# Mutating a minibinder against an Activator of Hsp90 ATPase homologue

The target is the Activator of Hsp90 ATPase homologue 1/2-like C-terminal domain-containing protein from Alphaproteobacteria.

Target sequence: MTSLLAVLAVGLAAVQEPAEVRAFEPQGFVTSVTVEIAAPVAEVFDAATGDVTGWWDHSFSENPAEMVIEPRFGGRFYERFEPGSDNGSLHARVIFVNAPNQLRLHGPLGLSGRAVDLVSSWQLEETAEGEATRFTVELHMAGEIDAELAGIVRNVWQHFIGARLKPYVEAGCHLAPEAPCSAFAG

Starting minibinder: MDEDERELREALRALLSYLRRSGLNDLELFFYLQFFQYAFQDILREVGKDLNKKDKKDGKKGSRSKVKRIAYRRFRRLIRKFLDRDRDRDR

Co-folded model of the target and the binder:
Amino acid sequence: MTSLLAVLAVGLAAVQEPAEVRAFEPQGFVTSVTVEIAAPVAEVFDAATGDVTGWWDHSFSENPAEMVIEPRFGGRFYERFEPGSDNGSLHARVIFVNAPNQLRLHGPLGLSGRAVDLVSSWQLEETAEGEATRFTVELHMAGEIDAELAGIVRNVWQHFIGARLKPYVEAGCHLAPEAPCSAFAG
Amino acid sequence: MDEDERELREALRALLSYLRRSGLNDLELFFYLQFFQYAFQDILREVGKDLNKKDKKDGKKGSRSKVKRIAYRRFRRLIRKFLDRDRDRDR
Repeated sequence: MTSLLAVLAVGLAAVQEPAEVRAFEPQGFVTSVTVEIAAPVAEVFDAATGDVTGWWDHSFSENPAEMVIEPRFGGRFYERFEPGSDNGSLHARVIFVNAPNQLRLHGPLGLSGRAVDLVSSWQLEETAEGEATRFTVELHMAGEIDAELAGIVRNVWQHFIGARLKPYVEAGCHLAPEAPCSAFAG
Repeated sequence: MDEDERELREALRALLSYLRRSGLNDLELFFYLQFFQYAFQDILREVGKDLNKKDKKDGKKGSRSKVKRIAYRRFRRLIRKFLDRDRDRDR
């Protein structure tokens, strides 16, 4: 089914006015989202990194060939548009890893085309005597961004971990291809 | 076409017109528009939950048309608020 946004995107052409310098007032925001996931910390960390195409649904292309978060310092969070292609997006670099508890991403996180920089800090803590995880993402945002866009970014991260990652892991989608993946139903 | 749907279409056209003046390429625009798609999906879920809870209390069956109208109004307001704050920066 074609979404309303997909129909709207087909006809857009960008028009830029040359020759005039326009200023913007940079702003900064901090926010966080927290979700409880019924799985051990190491399992959640492994499911949330590496190949994330199973749960991450915000991309430059409709069907990215790769969407990967490399869980090592100096790694990448990137999207490859087509198999074997050099075409893609570098969403962020991984600037800190203390597996299975912490990971930090630094970069525009897909907000290319504006002068915006983000640090996304993940904290995974044991709960329920090791049977569950409190997953917190703290977002630090600076640049060509206002309070409304910052709030939208927060809502999208709530979507990623609360509406996507959580049901993906709790349904066991990360463990076997035959497990039901209700997170992507309908 | 009902009034709420018409007003939402007008807000979406204004959003597209605004984004056309940015330096975004077509792939970046698709990425940005997904922010608004997710916001709308969240609004639909919230309105649906609120009306189902109210319907159980009142003993009535929910109306899908009512959910749509309320969600359209909330989404339009979100878009207009976004556009109004950018207008303060243009000049």

All structures and binding effects here are computed, not measured.

## E28R

The binder's E28, in helix 2, flips from negative to positive. Its contacts are unknown, since the starting design has no reliable placement on the target. Is E28R positive, negative or null for predicted affinity?

Negative, most likely. The mutant has no reliable placement either, so contacts cannot explain the drop. The starting design remains the current lead.

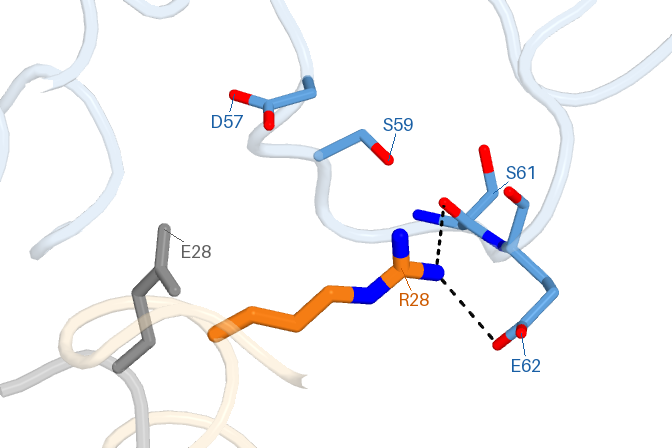
E28R near target D57, S59, S61 and E62, with the old binder laid onto the new pose (old side chain gray, new one orange, target residues blue). Here and below, any dashes link polar atoms that lie close in one sampled model; only those that persist from model to model count as bonds in the text.

## F30Y/R85Y/R89Y

Tyrosines replace the binder's F30 in helix 2 and R85 and R89 in helix 3, none with known partners. Does this mutant outperform the current lead?

No, they are predicted to perform alike. How the binder sits is still uncertain, and the tyrosines are dropped.

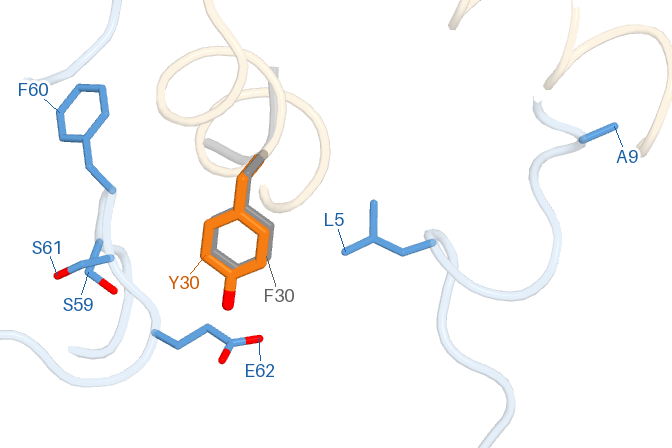
F30Y with target L5, A9, S59, F60, S61 and E62.

## L29M/Q34R

In the binder's still unplaced helix 2, L29 becomes a flexible methionine and Q34 a charged arginine. Would you expect the pair to weaken binding?

Yes, predicted binding weakens. There is no trustworthy pose to show why, and neither mutation is kept.

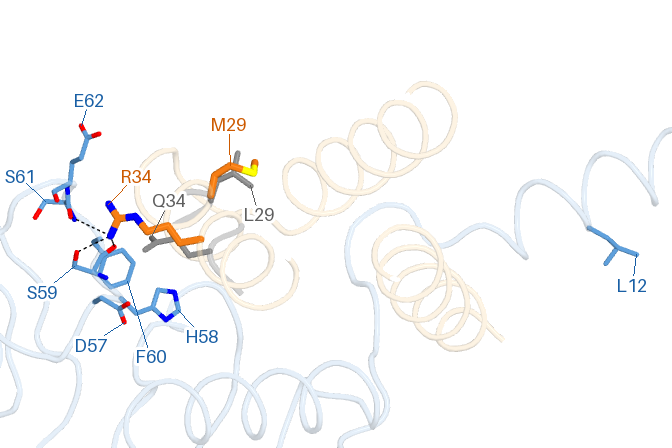
Q34R and L29M with target L12 and the stretch from D57 to E62.

## L27R/Q34K

Helix 2 gains positive charges at binder L27 and Q34, whose contacts are also unknown. Does this undermine the current lead?

No, predicted binding improves, and the mutant becomes the current lead. A credible pose emerges. Binder R27 lies against target F60 and F81, hydrogen bonds to S61 and the F60 backbone, and forms a salt bridge with E82. Binder K34 rests on target H58.

Arginine plausibly suits this patch because it can lie along aromatic rings while its tip reaches polar partners. The mutations arrive together, though, so neither gets sole credit.

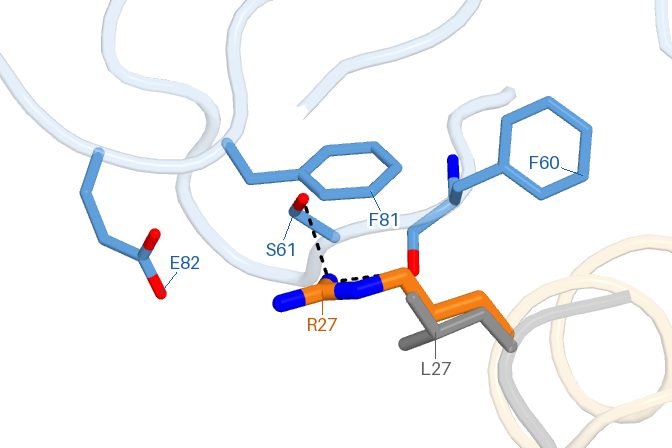
L27R with target F60, S61, F81 and E82.

## Y32F/F35I/L78V

All three binder side chains shrink. Y32 touches target L111; F35 sits among target H58, L111, I152, V153 and V156; and L78, in helix 3, grazes target E148 and I152. Is the trio positive, negative or null for affinity?

Strongly negative, by prediction, and the pose becomes uncertain. Trimming may leave gaps against this largely hydrophobic surface, and beta-branched isoleucine and valine are less comfortable in helices. The current lead stands.

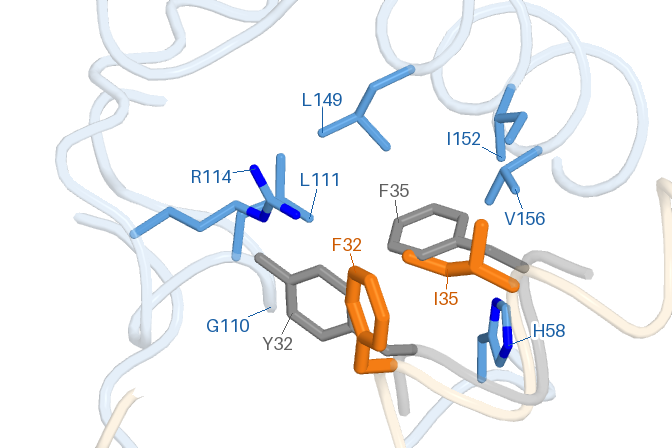
F35I and Y32F with target H58, L111, R114, L149, I152 and V156.

## F35M

Binder F35 now changes alone, giving up the ring that meets target H58, L111, I152, V153 and V156. Does methionine outperform it?

Yes, modelled binding improves, and F35M joins the current lead. M35 keeps those partners except V153, while binder Y32 gains contact with target L149. A flexible, unbranched side chain may fill the hydrophobic site while letting its neighbors settle closer.

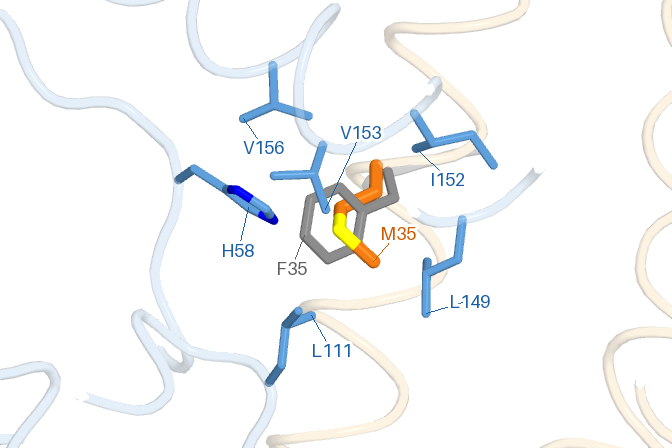
F35M with target H58, L111, L149, I152, V153 and V156.

## F30H/Y38P/D58P/D86E

Of the binder residues replaced here, F30 touches target F60 and E62, while Y38 hydrogen bonds to target D57 and leans on H58, V156 and H159. Binder D58 has no lasting contact, and binder D86 sits near the like-charged target D146. Would you expect these mutations to loosen the binder's hold?

Yes, the predicted hold loosens sharply, leaving no dependable pose, and the set is discarded. Prolines at 38 and 58 could disrupt helix 2, though their effect is not isolated.

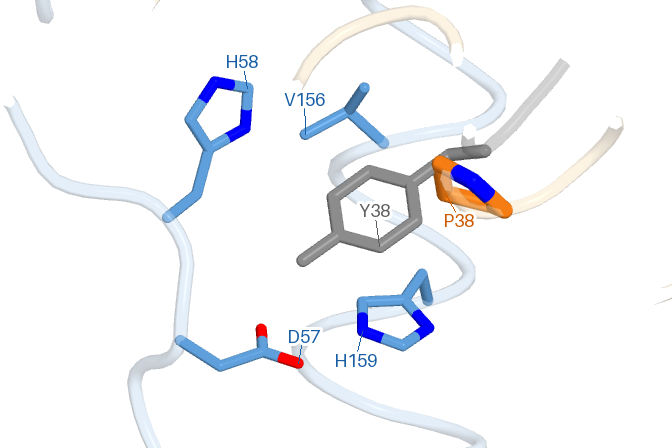
Y38P with target D57, H58, V156 and H159.

## R27D/G62A

Binder R27, which engages target F60, S61 and F81, becomes aspartate. Binder G62, a loop residue without a regular partner, becomes alanine. Does this undermine what the current lead does well?

Yes, severely, in the prediction. The mutant has no clear placement and is set aside. Aspartate is probably too short to cover the rings and may repel target E82, although G62A could contribute.

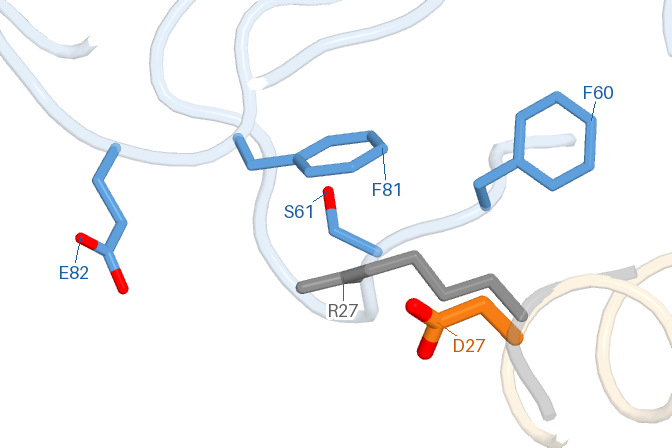
R27D with target F60, S61, F81 and E82.

## E28L

Binder E28 touches target F60 and S112 and hydrogen bonds to the latter. Is leucine here positive, negative or null for predicted affinity?

Strongly negative, most likely, with no reliable pose, so E28 stays. This lone substitution suggests that glutamate's charge or polarity matters beside the target's S112 loop, since leucine offers similar bulk with neither.

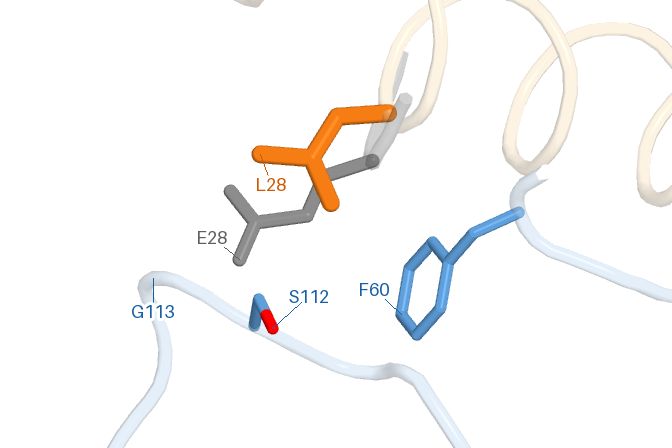
E28L with target F60, S112 and G113.

## E28F/F82R/R89K

Binder E28, beside target F60 and S112, turns aromatic. In helix 3, binder F82, against target E148, becomes arginine. Lysine replaces binder R89, which pairs with target E144 near the like-charged R114. Does this mutant outperform the current lead?

No, it is predicted to underperform badly and is dropped. Its pose is unresolved. Losing E28 may be enough, judging by E28L, so the helix 3 mutations cannot be assessed separately.

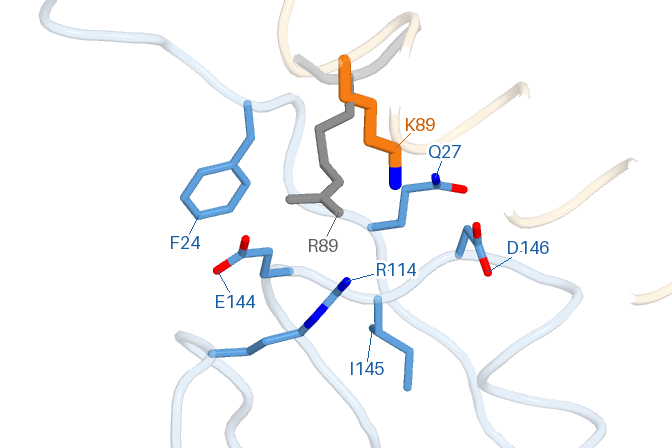
R89K, laid onto the earlier design's pose, with target F24, Q27, R114, E144, I145 and D146.

## E28R/F30L/F31Y/F36L

These mutations all fall in helix 2. Binder E28 meets target F60 and S112, and binder F30 meets target F60 and E62. Binder F31 nestles against target H58, S59, F60 and G110, while binder F36 touches target I152. Would you expect a looser hold?

Yes, the computed hold is far weaker, and the current lead stands. With no credible pose, blame is hard to assign: the charge reversal and the reshaped aromatic surface could both hurt.

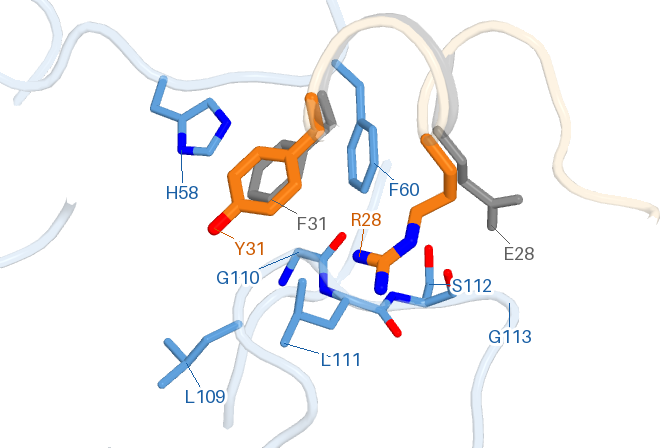
F31Y and E28R, laid onto the earlier design's pose, with target H58, F60 and L109 through G113.

## S22D/L24I/E28L/D90L

Binder S22, in helix 1, brushes target R114, and binder L24, in the next loop, rests on target G113. Binder E28 hydrogen bonds to target S112, and binder D90 grazes target R22. Does replacing all four undermine the current lead?

Yes, predicted binding falls steeply and the pose is lost, so none is kept. E28L does the same alone, and the other mutations evidently fail to rescue it.

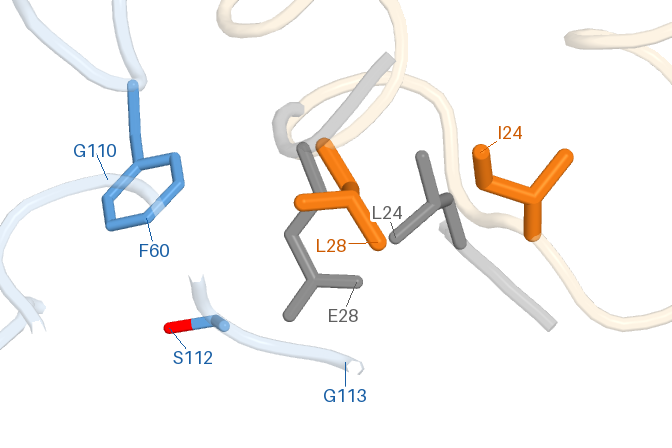
E28L and L24I with target F60, G110, S112 and G113.

## Y38N/D42G/R45Y/D86E

Binder Y38 contacts target D57, H58, V156 and H159. Further along helix 2, binder D42 skims target N155, and binder R45 has no stable partner. Binder D86 lies near target D146. Is this combination positive, negative or null for affinity?

Strongly positive, by prediction, and it becomes the current lead. N38 keeps the hydrogen bonds to target D57 and adds one to H159. G42 lightly touches target N155, Q158 and H159, Y45 lies against target Q158 and G162, and E86 forms a salt bridge with target R114.

Smaller residues at 38 and 42 may let the helices approach, with tyrosine covering the surface left open by target G162. None of these mutations is tested alone.

Elsewhere, binder F30 gains target S61, and binder Y32 hydrogen bonds to the target S112 backbone. Hydrogen bonds from binder Y18, R27 and E28 to target R114, F60 and S112, respectively, disappear. E28's value therefore probably goes beyond that bond.

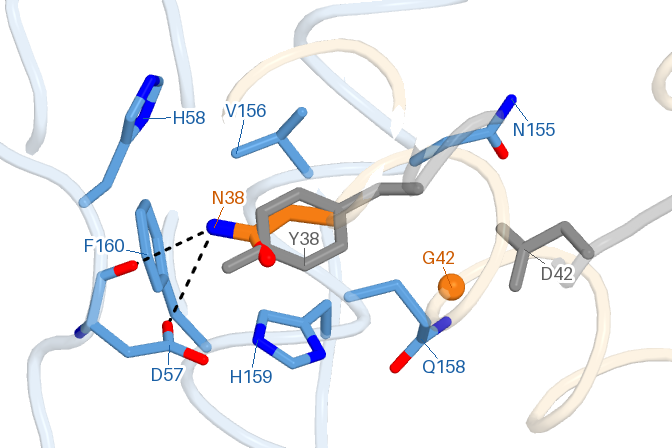
Y38N and D42G with target D57, H58, N155, V156, Q158, H159 and F160.

## K81R

Binder K81, in helix 3, rests against target E148. Does arginine outperform it?

No, predicted binding is about the same, and lysine stays. R81 touches the same glutamate, suggesting that either long, positive side chain serves.

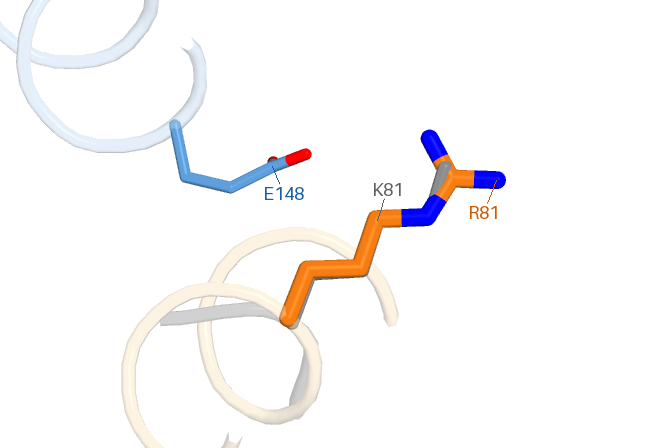
K81R with target E148.

## L78I

Binder L78, now against target I152, becomes its isomer isoleucine. Would you expect this to loosen the hold?

No, the modelled hold is essentially unchanged, and leucine stays. I78 still meets target I152, so this contact seems tolerant of different branching.

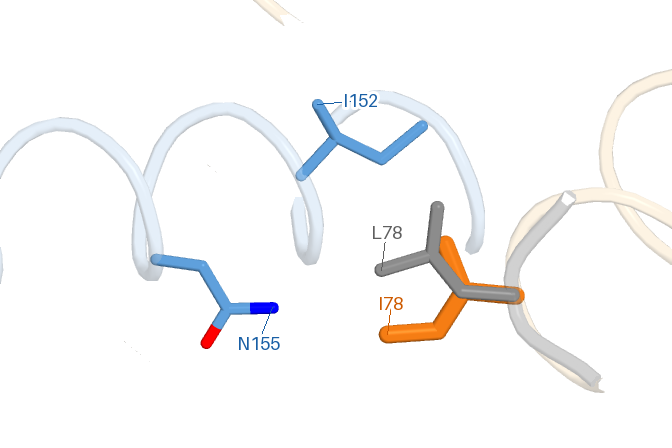
L78I with target I152 and N155.

## Q41G/R64P/L78Q

Binder Q41, against target H159, loses its side chain. In helix 3, binder R64, with no consistent target contact, becomes proline, and binder L78, beside target I152, turns polar. Does this undermine the current lead?

No, it builds on it, improving predicted binding, and all three are kept. Q78 still touches target I152 and adds a hydrogen bond to N155. G41 only grazes target H159, P64 has no steady partner, and binder Y32 loses a hydrogen bond to target R114. Glutamine may suit this border between hydrophobic and polar surface, but the credit belongs to the set.

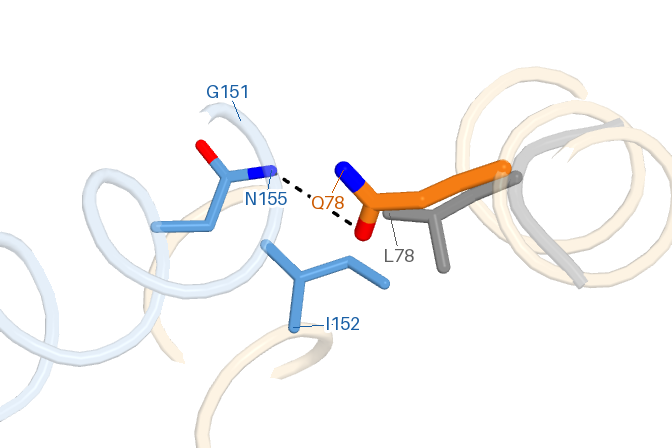
L78Q with target G151, I152 and N155.

## What this target wants from a binder

The best design carries L27R/Q34K/F35M/Y38N/Q41G/D42G/R45Y/R64P/L78Q/D86E. It has a confidently modelled interface and is predicted to bind far better than the start.

Final sequence: MDEDERELREALRALLSYLRRSGLNDRELFFYLKMFQNAFGGILYEVGKDLNKKDKKDGKKGSPSKVKRIAYRRFRRQIRKFLDRERDRDR

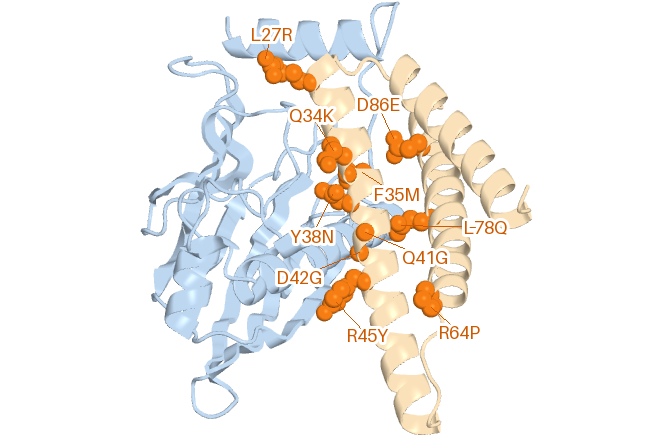
The final complex, with the target pale blue, the binder pale orange and side chains that differ from the start as orange spheres.

The predictions favor an interface carried by binder helix 2. Against the target's loops around F60 and S112, they favor arginine at 27, glutamate at 28 and aromatic rings at 30 to 32. Flexible, hydrophobic methionine at 35 suits target H58, L149 and I152. Further along, the favored combination is a compact hydrogen bonder at 38 for target D57 and H159, glycines at 41 and 42, and an aromatic at 45 over target G162.

Helix 3 adds polar support, with binder Q78, R85, E86 and R89 pairing with target N155, D146, R114 and E144, respectively.

The predictions argue most directly against replacing binder E28 with a hydrophobic or positive residue. On the weaker evidence of combined mutations, they also disfavor an acid at 27, prolines within helix 2, and trimming positions 32, 35 and 78 together.